The starting design was a 121-residue nanobody set against a largely helical surface of a Tsi6 domain-containing protein from Cellvibrionaceae.

Target: MNLLNVERAALQAIDKFTNQKIINTNDPSIQSILAQLNFIASCAKQGKNPRSSLPEGKSFTYGIISSREFASPDELELKKYLIEVDKELYPEAYKS

Starting nanobody: QVQLVETGGGLVQPGGSLRLSCAASGFTFSDVMMGWARQVPGKGLEWVSYIFTVGITNYQDSVKGRFTISRDNAKSTVYLQMNSLKPEDTAVYYCATIGVDPESLTPSYSWGQGTQVTVSS

Predicted complex (target, then binder):
């Protein structure tokens, strides 16, 4: 895991989400995604592994939330940014 | 123990300005996403603005260009500068943290007691 790349990917996702007009920032699911991205970016900035800051056996849920709730073309574009975060957090899952 | 104390509300004429402050304690302020929500009479609670630890901001469309959220990590304080106020901005304004419950990974909110803003001629 490269923490500089984790931070970069999380910040890019936050920026993209906050510039999309179709995103309802009053939606608790959207706020969960944003709070998770903020937590990931904050951990990485401090040199901490965000995965180690979770209880044993727990994983981030932004992927499940976006898979369940994102359907429009603009929403699916946002999901690509979450996938980039996921690639940096779980690089072992993306090696072929 | 998380504590959030809002100040700066009051009565102001349409077109006027107010600056809300929220003093925070009981957590590492620089690690936490912060926001302002408001309870508008006859409507539910709505988010007005929030600010990430890295300074990225977001605004509800109805306040964009008129309201500015900022934070001072050294003072553990978040601000809402409200300009060009309208009668429809009349509400109780709440400062909040927006975090993640580490056990459930659902949103975790801590709220202040609120400060009344009234925009009236």
């Amino acid at each position: 895991m490269n923490l500089l790349n984790v931070e970069r990917a999380a910040l890019q996702a936050i920026d993209k989400f906050t510039n999309q007009k179709i995103i309802n920032t009053n939606d608790p699911s959207i706020q969960s995604i944003l709070a998770q991205l903020n937590f990931i970016a904050s951990c990485a900035k401090q040199g901490k592994n965000p995965r180690s800051s979770l209880p044993e056996g727990k994983s981030f849920t932004y992927g499940i939330i976006s898979s369940r709730e994102f359907a429009s073309p603009d929403e699916l574009e946002l999901k690509k940014y979450l996938i980039e975060v996921d690639k940096e957090l779980y690089p072992e899952a993306y090696k072929s | 123990q998380v504590q959030l104390v809002e100040t700066g509300g009051g009565l102001v004429q349409p077109g006027g300005s107010l600056r809300l402050s929220c003093a925070a304690s009981g957590f590492t302020f620089s690690d936490v996403m912060m926001g302002w929500a408001r309870q508008v009479p006859g409507k539910g609670l709505e988010w007005v603005s929030y600010i990430f630890t890295v300074g990225i901001t977001n605004y509800q469309d109805s306040v964009k260009g008129r309201f500015t959220i900022s934070r001072d990590n050294a003072k553990s304080t978040v601000y809402l500068q409200m300009n060009s106020l309208k009668p429809e901005d009349t509400a109780v304004y709440y400062c909040a943290t927006i975090g993640v419950d580490p056990e459930s990974l659902t949103p975790s909110y801590s709220w202040g007691q609120g400060t009344q803003v009234t925009v009236s001629s």

Numbering runs sequentially along each chain, without an antibody scheme. The binder's CDR1 lay against target Leu34, Asn38 and Ser42, and CDR2 covered Leu11, Ile14 and Thr18. CDR3 ran from target Gln31 to the loop spanning Pro55 to Thr61.

Every structure and change in binding described here was predicted, and none was measured. Each round was compared with the reference, the best design up to that point.

## Round 1: M33I/L105M

Binder Met33 packed on target Leu34 and Asn38, while binder Leu105 lay against target Ser59, Phe60 and Thr61. With M33I/L105M, the design scored far above the start and became the reference.

Ile33 added target Ala35. Met105 left Ser59 but reached target Gln36 and Leu54, and its backbone hydrogen-bonded to Thr61. Flexible methionine may have fitted this loop better, though neither substitution was tested alone.

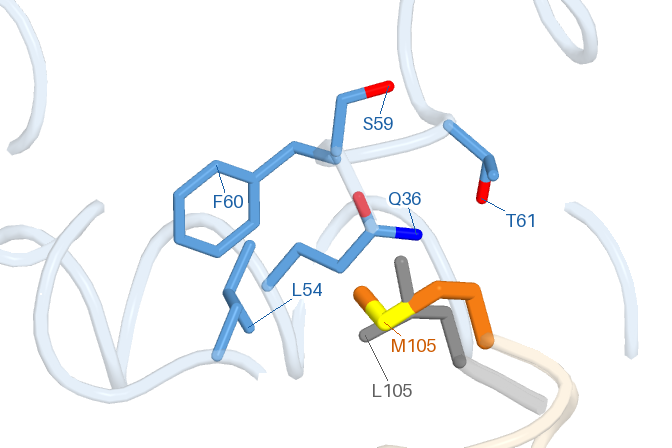
L105M near target Gln36, Leu54, Phe60 and Thr61, with the old side chain gray, the new one orange and target residues blue. Each close-up shows one of several predicted models, with close polar atoms joined by dashes; the text goes by what most predictions agree on, which may be fewer bonds.

## Round 2: T53A/V54L/N58S

Binder Thr53 hydrogen-bonded to target Asn38 through both side chain and backbone, Val54 touched target Leu11, and Asn58 grazed target Thr18 and Thr25. The triple substitution scored above the reference and replaced it.

Ala53 kept the backbone bond and Ser58 settled against Thr18. Leu54 spread across target Glu7, Leu11, Ala41 and Lys45. That extra packing plausibly helped, but the gain belonged to the set.

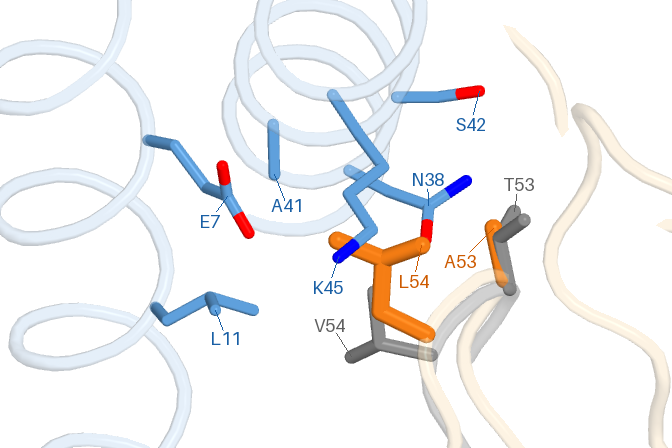
V54L and T53A beside target Glu7, Leu11, Asn38, Ala41 and Lys45.

## Round 3: L54E

L54E put an acid where binder leucine had packed between target Glu7, Leu11, Ala41 and Lys45. It scored below the reference.

Glu54 formed a salt bridge with Lys45, but sat close to the like-charged Glu7 and lost Ala41. Repulsion and poorer packing probably outweighed the new pairing.

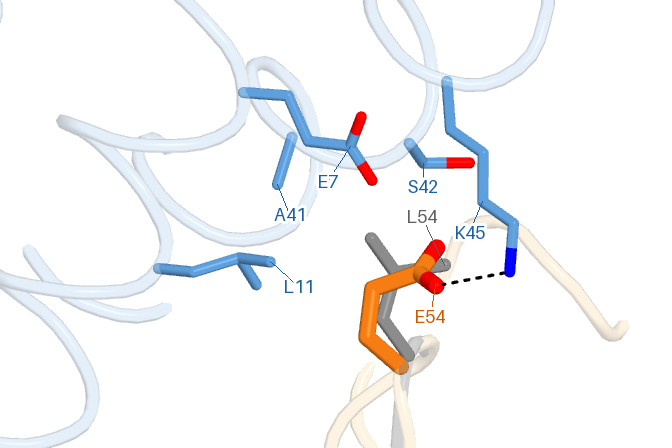
L54E among target Glu7, Leu11, Ala41 and Lys45.

## Round 4: I98Y

Binder Ile98, in CDR3, rested on target Gln31. Replacing it with tyrosine left the design scoring far below the reference.

The complex could not be modelled reliably, so there were no contacts to interpret. The ring may have been too bulky.

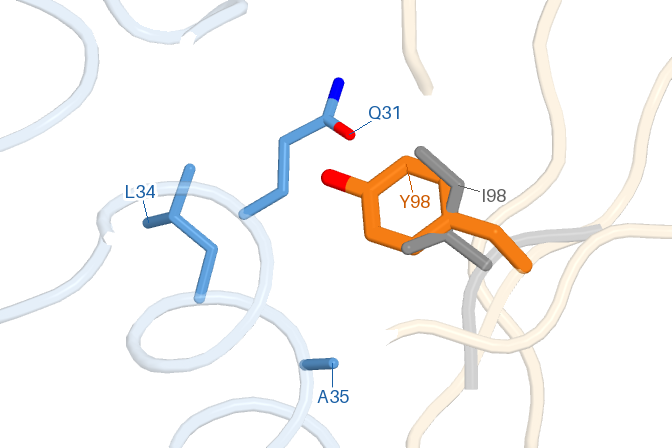
I98Y near target Gln31, Leu34 and Ala35.

## Round 5: F52L

The ring of binder Phe52 spanned target Ile14, Thr18, Leu34 and Asn38. F52L scored far below the reference.

Leucine held only Ile14 and Asn38, and nearby binder Tyr50 lost hydrogen bonds to target Asn26 and Gln31. A smaller hydrophobic side chain apparently could not cover what the flat ring had.

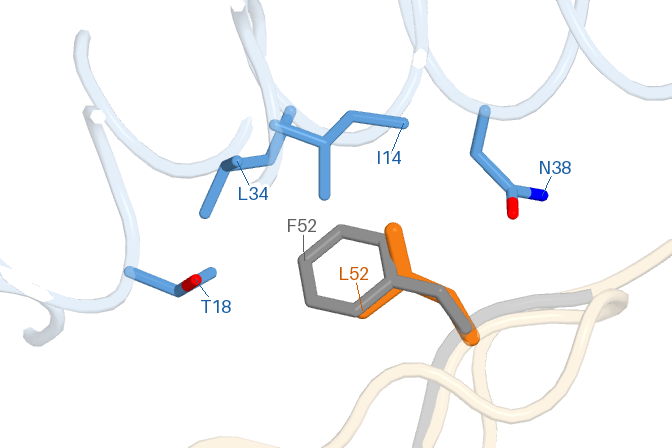
F52L facing target Ile14, Thr18, Leu34 and Asn38.

## Round 6: L54R

L54R introduced a positive charge where binder Leu54 touched target Glu7, Leu11, Ala41 and Lys45. The score fell far below the reference.

Arg54 mirrored the glutamate, pairing with Glu7 while approaching the like-charged Lys45, and it too lost Ala41. Between opposite charges, either sign seems to meet repulsion.

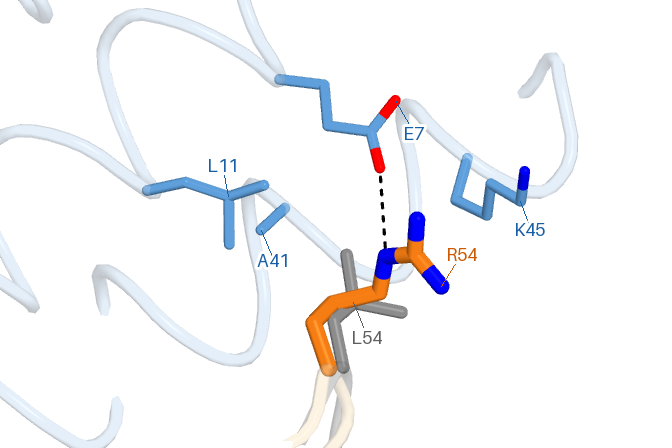
L54R among target Glu7, Leu11, Ala41 and Lys45.

## Round 7: I33V/S58N/E103N

Binder Ile33 touched target Leu34, Ala35 and Asn38, Ser58 touched target Thr18, and the backbone of Glu103 bonded to target Lys58. Together, the substitutions scored far below the reference.

Val33 retained only Asn38. Asn58 added a hydrogen bond to the Thr18 backbone, and Asn103 kept its backbone bond. Thinner packing at position 33 was one possible cause.

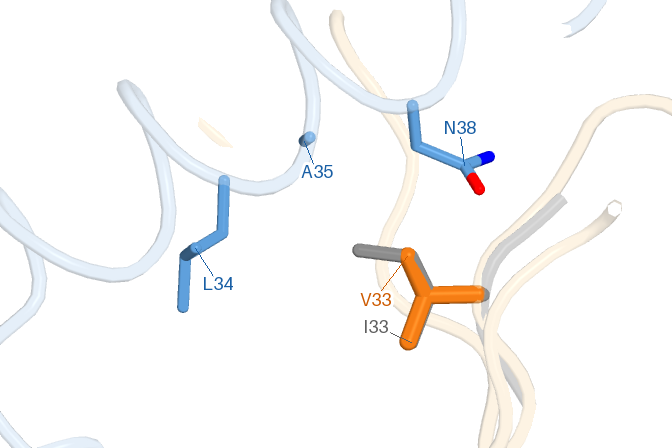
I33V beside target Leu34, Ala35 and Asn38.

## Round 8: D31A/P107L

Binder Asp31 hydrogen-bonded to target Ser42 and Gln46, and binder Pro107 lay on target Ser32. D31A/P107L scored about level with the reference, which was retained.

Ala31 lost both bonds but kept a backbone bond to target Asn38, while Leu107 added target Pro28 and Gln31. The effects may have cancelled, or both may have been small.

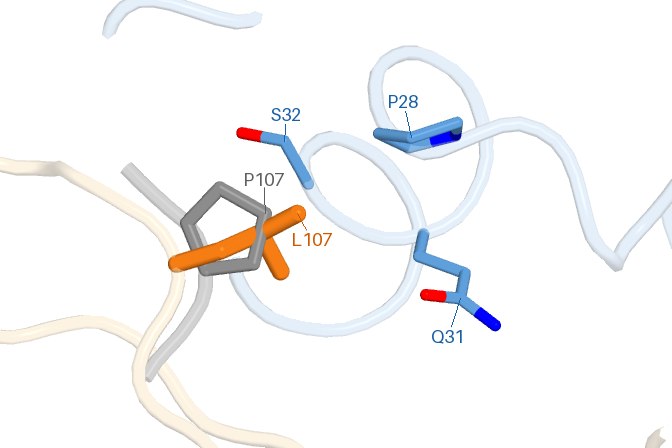
P107L beside target Pro28, Gln31 and Ser32.

## Round 9: L54S/S58N

Serine replaced binder Leu54, which spanned target Glu7, Leu11, Ala41 and Lys45, and asparagine replaced binder Ser58 on target Thr18. This pair scored below the reference.

Ser54 only brushed Leu11, while Asn58 gained a hydrogen bond to target Thr25. The bond probably did not repay the lost packing.

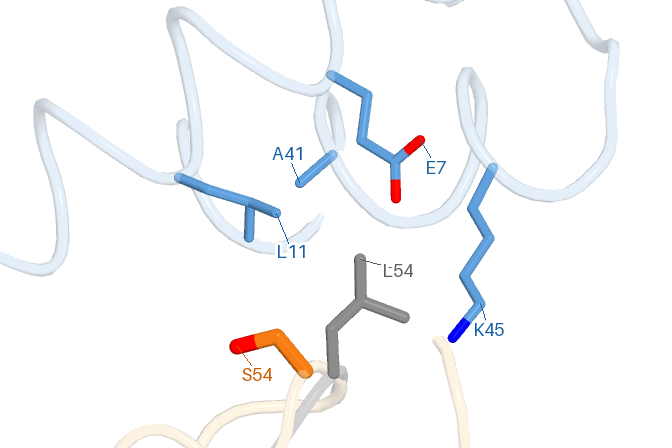
L54S near target Glu7, Leu11, Ala41 and Lys45.

## Round 10: I98L

I98L moved a branch point in the binder side chain resting on target Gln31. Scoring above the reference, this design took its place.

Leu98 still touched only Gln31. Elsewhere, binder Trp47 regained a backbone bond to target Asn26 and Pro107 reached target Pro28, while Ile33 lost target Leu34. These contacts did not clearly explain the gain, which may reflect a subtly better fit.

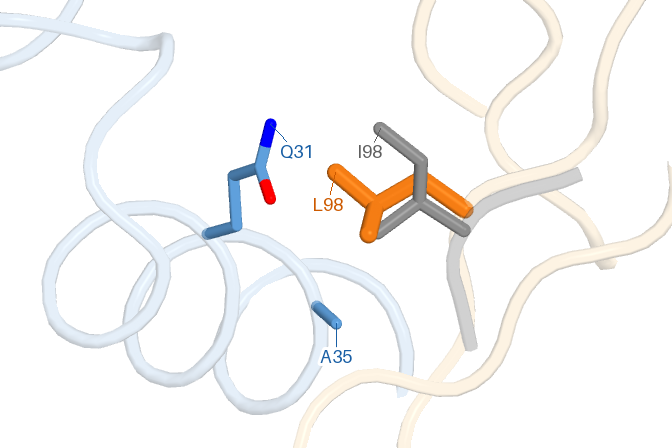
I98L beside target Gln31 and Ala35.

## Round 11: L54F

L54F offered an aromatic ring to target Glu7, Leu11, Ala41 and Lys45, the partners of binder Leu54. The result was a score below the new reference.

Phe54 lost Glu7 and touched target Ser42, which no longer hydrogen-bonded to binder Asp31. Binder Ile56 also left Leu11, suggesting that the ring disturbed its neighbors.

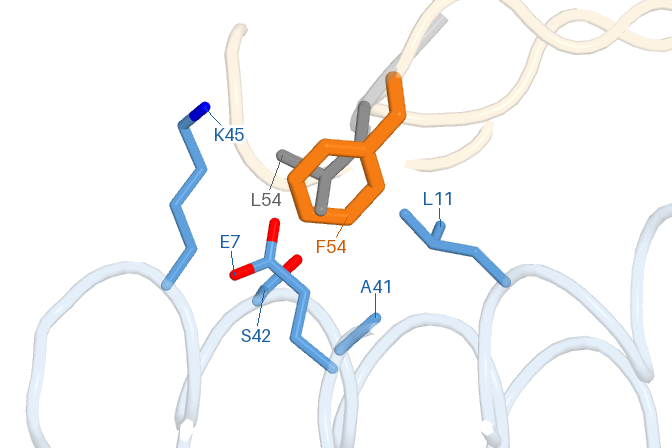
L54F among target Glu7, Leu11, Ala41, Ser42 and Lys45.

## Round 12: F52L/P102V/E103L

Binder Phe52 covered target Ile14, Thr18, Leu34 and Asn38, Pro102 touched target Pro55, and Glu103 now had a salt bridge with target Lys58. Changing all three gave a score far below the reference.

Leu52 again lost Thr18 and Leu34. Val102 added target Leu54, and Leu103 gave up the salt bridge. Given round 5, F52L could have accounted for the drop by itself.

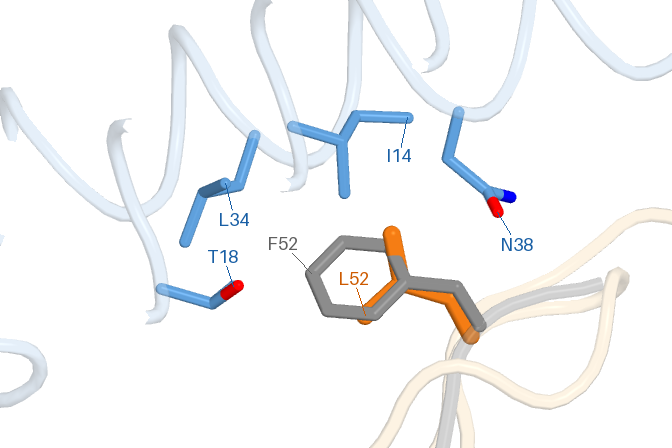
F52L facing target Ile14, Thr18, Leu34 and Asn38.

## Round 13: I33V/L98A/P102L

Binder Ile33, Leu98 and Pro102 touched target Asn38, Gln31 and Pro55, respectively. The variant scored far below the reference.

Val33 kept Asn38 and Leu102 added target Phe39, but Ala98 made no lasting contact. Binder Tyr109 also stopped packing on Gln31, so that end of CDR3 may have loosened.

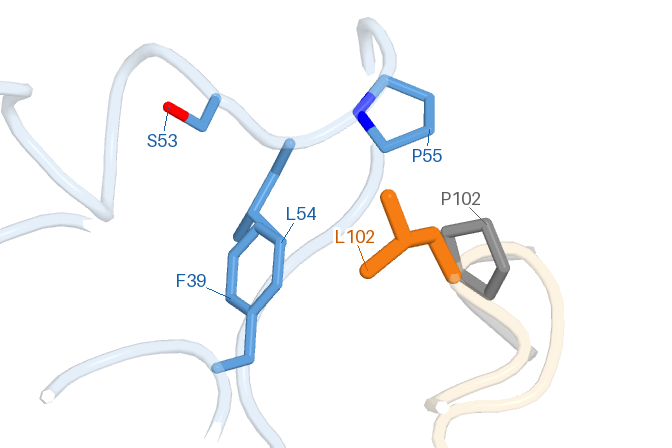
P102L near target Phe39, Ser53, Leu54 and Pro55.

## Round 14: I33V/L54F/G99I

Binder Ile33 touched target Asn38, Leu54 spanned target Glu7 through Lys45 at the usual site, and Gly99 grazed target Ala35. The score for this combination lay far below the reference.

Val33 kept Asn38, Phe54 again lost Glu7, and Ile99 gained nothing. The drop exceeded that of L54F alone, suggesting a further cost from I33V or G99I that the contacts did not reveal.

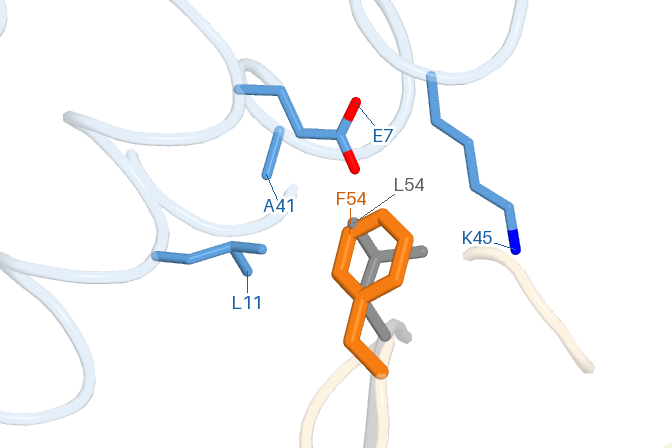
L54F among target Glu7, Leu11, Ala41 and Lys45.

## Round 15: Y50V/F52I/S58K

Binder Tyr50 hydrogen-bonded to target Gln31 and the Thr25 backbone, Phe52 bridged target Ile14, Thr18, Leu34 and Asn38, and Ser58 touched Thr18. The three substitutions scored far below the reference.

Lys58 made a salt bridge with target Asp15 and hydrogen bonds to Thr18 and Asn19. However, Val50 had no stable contact and Ile52 kept only Ile14. The new polar contacts apparently could not make up for both rings.

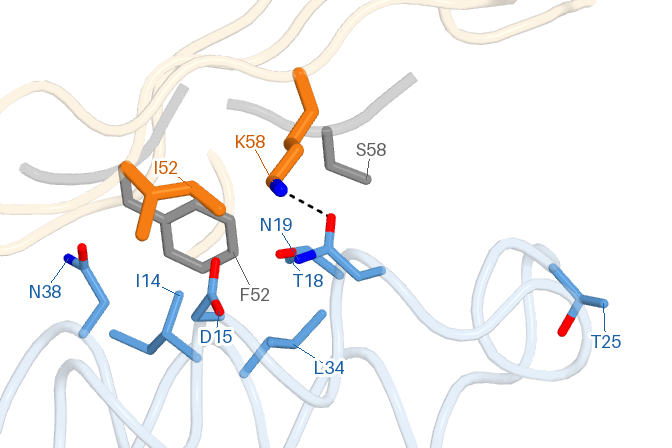
F52I and S58K near target Ile14, Asp15, Thr18 and Asn19.

## Round 16: F52V/L98W

This pair shrank binder Phe52, which lay on target Ile14, Thr18, Leu34 and Asn38, and enlarged binder Leu98 on target Gln31. It scored far below the reference.

No dependable binding arrangement emerged. Earlier rounds suggested that either underfilling position 52 or crowding position 98 could have been responsible.

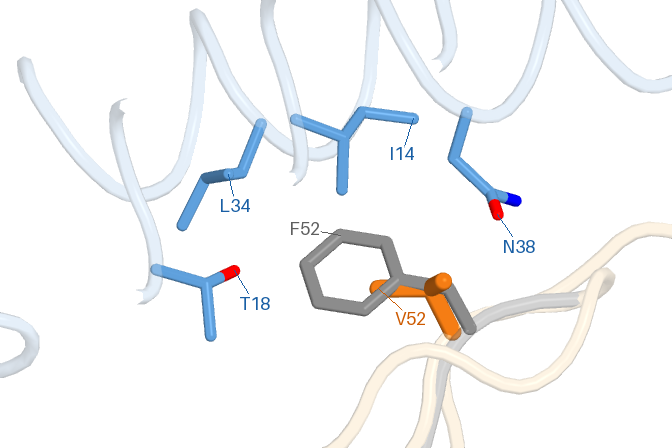
F52V near target Ile14, Thr18, Leu34 and Asn38.

## Round 17: F52W/L98P

Tryptophan replaced binder Phe52 against target Ile14, Thr18, Leu34 and Asn38, and proline replaced binder Leu98 against target Gln31. The design scored far below the reference.

Its placement on the target was again uncertain. Tryptophan may have been too large, or proline may have distorted CDR3, and the pair could not distinguish these explanations.

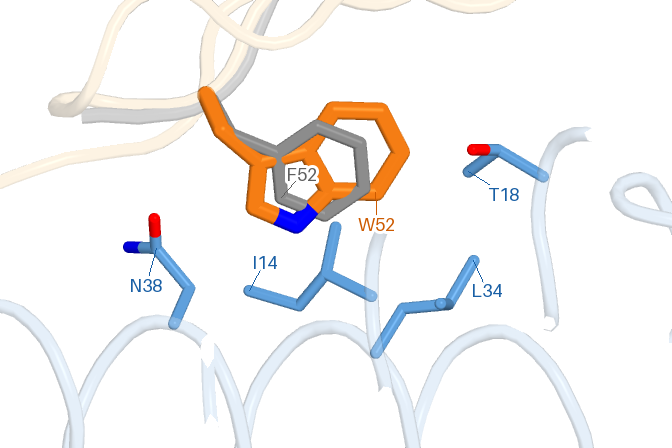
F52W, with the variant laid onto the earlier design's pose, near target Ile14, Thr18, Leu34 and Asn38.

## The resulting design

The best design came from round 10 and carried M33I/T53A/V54L/N58S/I98L/L105M. It scored far above the start, with a confidently predicted interface.

Final nanobody: QVQLVETGGGLVQPGGSLRLSCAASGFTFSDVIMGWARQVPGKGLEWVSYIFALGITSYQDSVKGRFTISRDNAKSTVYLQMNSLKPEDTAVYYCATLGVDPESMTPSYSWGQGTQVTVSS

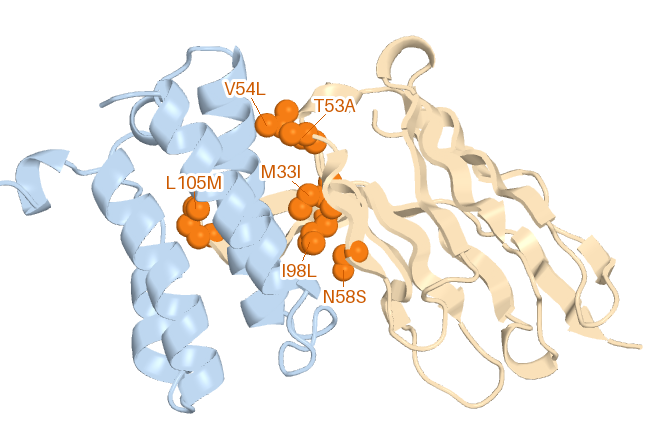
The whole final complex, with the target pale blue, the binder pale orange and side chains differing from the start as orange spheres.

Against this target, the predictions favored closely fitted hydrophobic side chains. The clearest preferences were binder Phe52 across target Ile14, Thr18, Leu34 and Asn38, uncharged Leu54 between target Glu7 and Lys45, and Leu98 against target Gln31. Binder Ile33 near target Asn38, Met105 on the target's Phe60 loop, Tyr50 bonding to target Thr25 and Gln31, and small residues at 53 and 58 had support only from combined substitutions.

The predictions argued against shrinking binder position 52, placing either charge or phenylalanine at 54, and putting a bulky ring at 98. Every variant with valine at 33 also fared poorly, though always alongside other changes. New salt bridges and hydrogen bonds did not rescue predicted binding when they came with lost packing.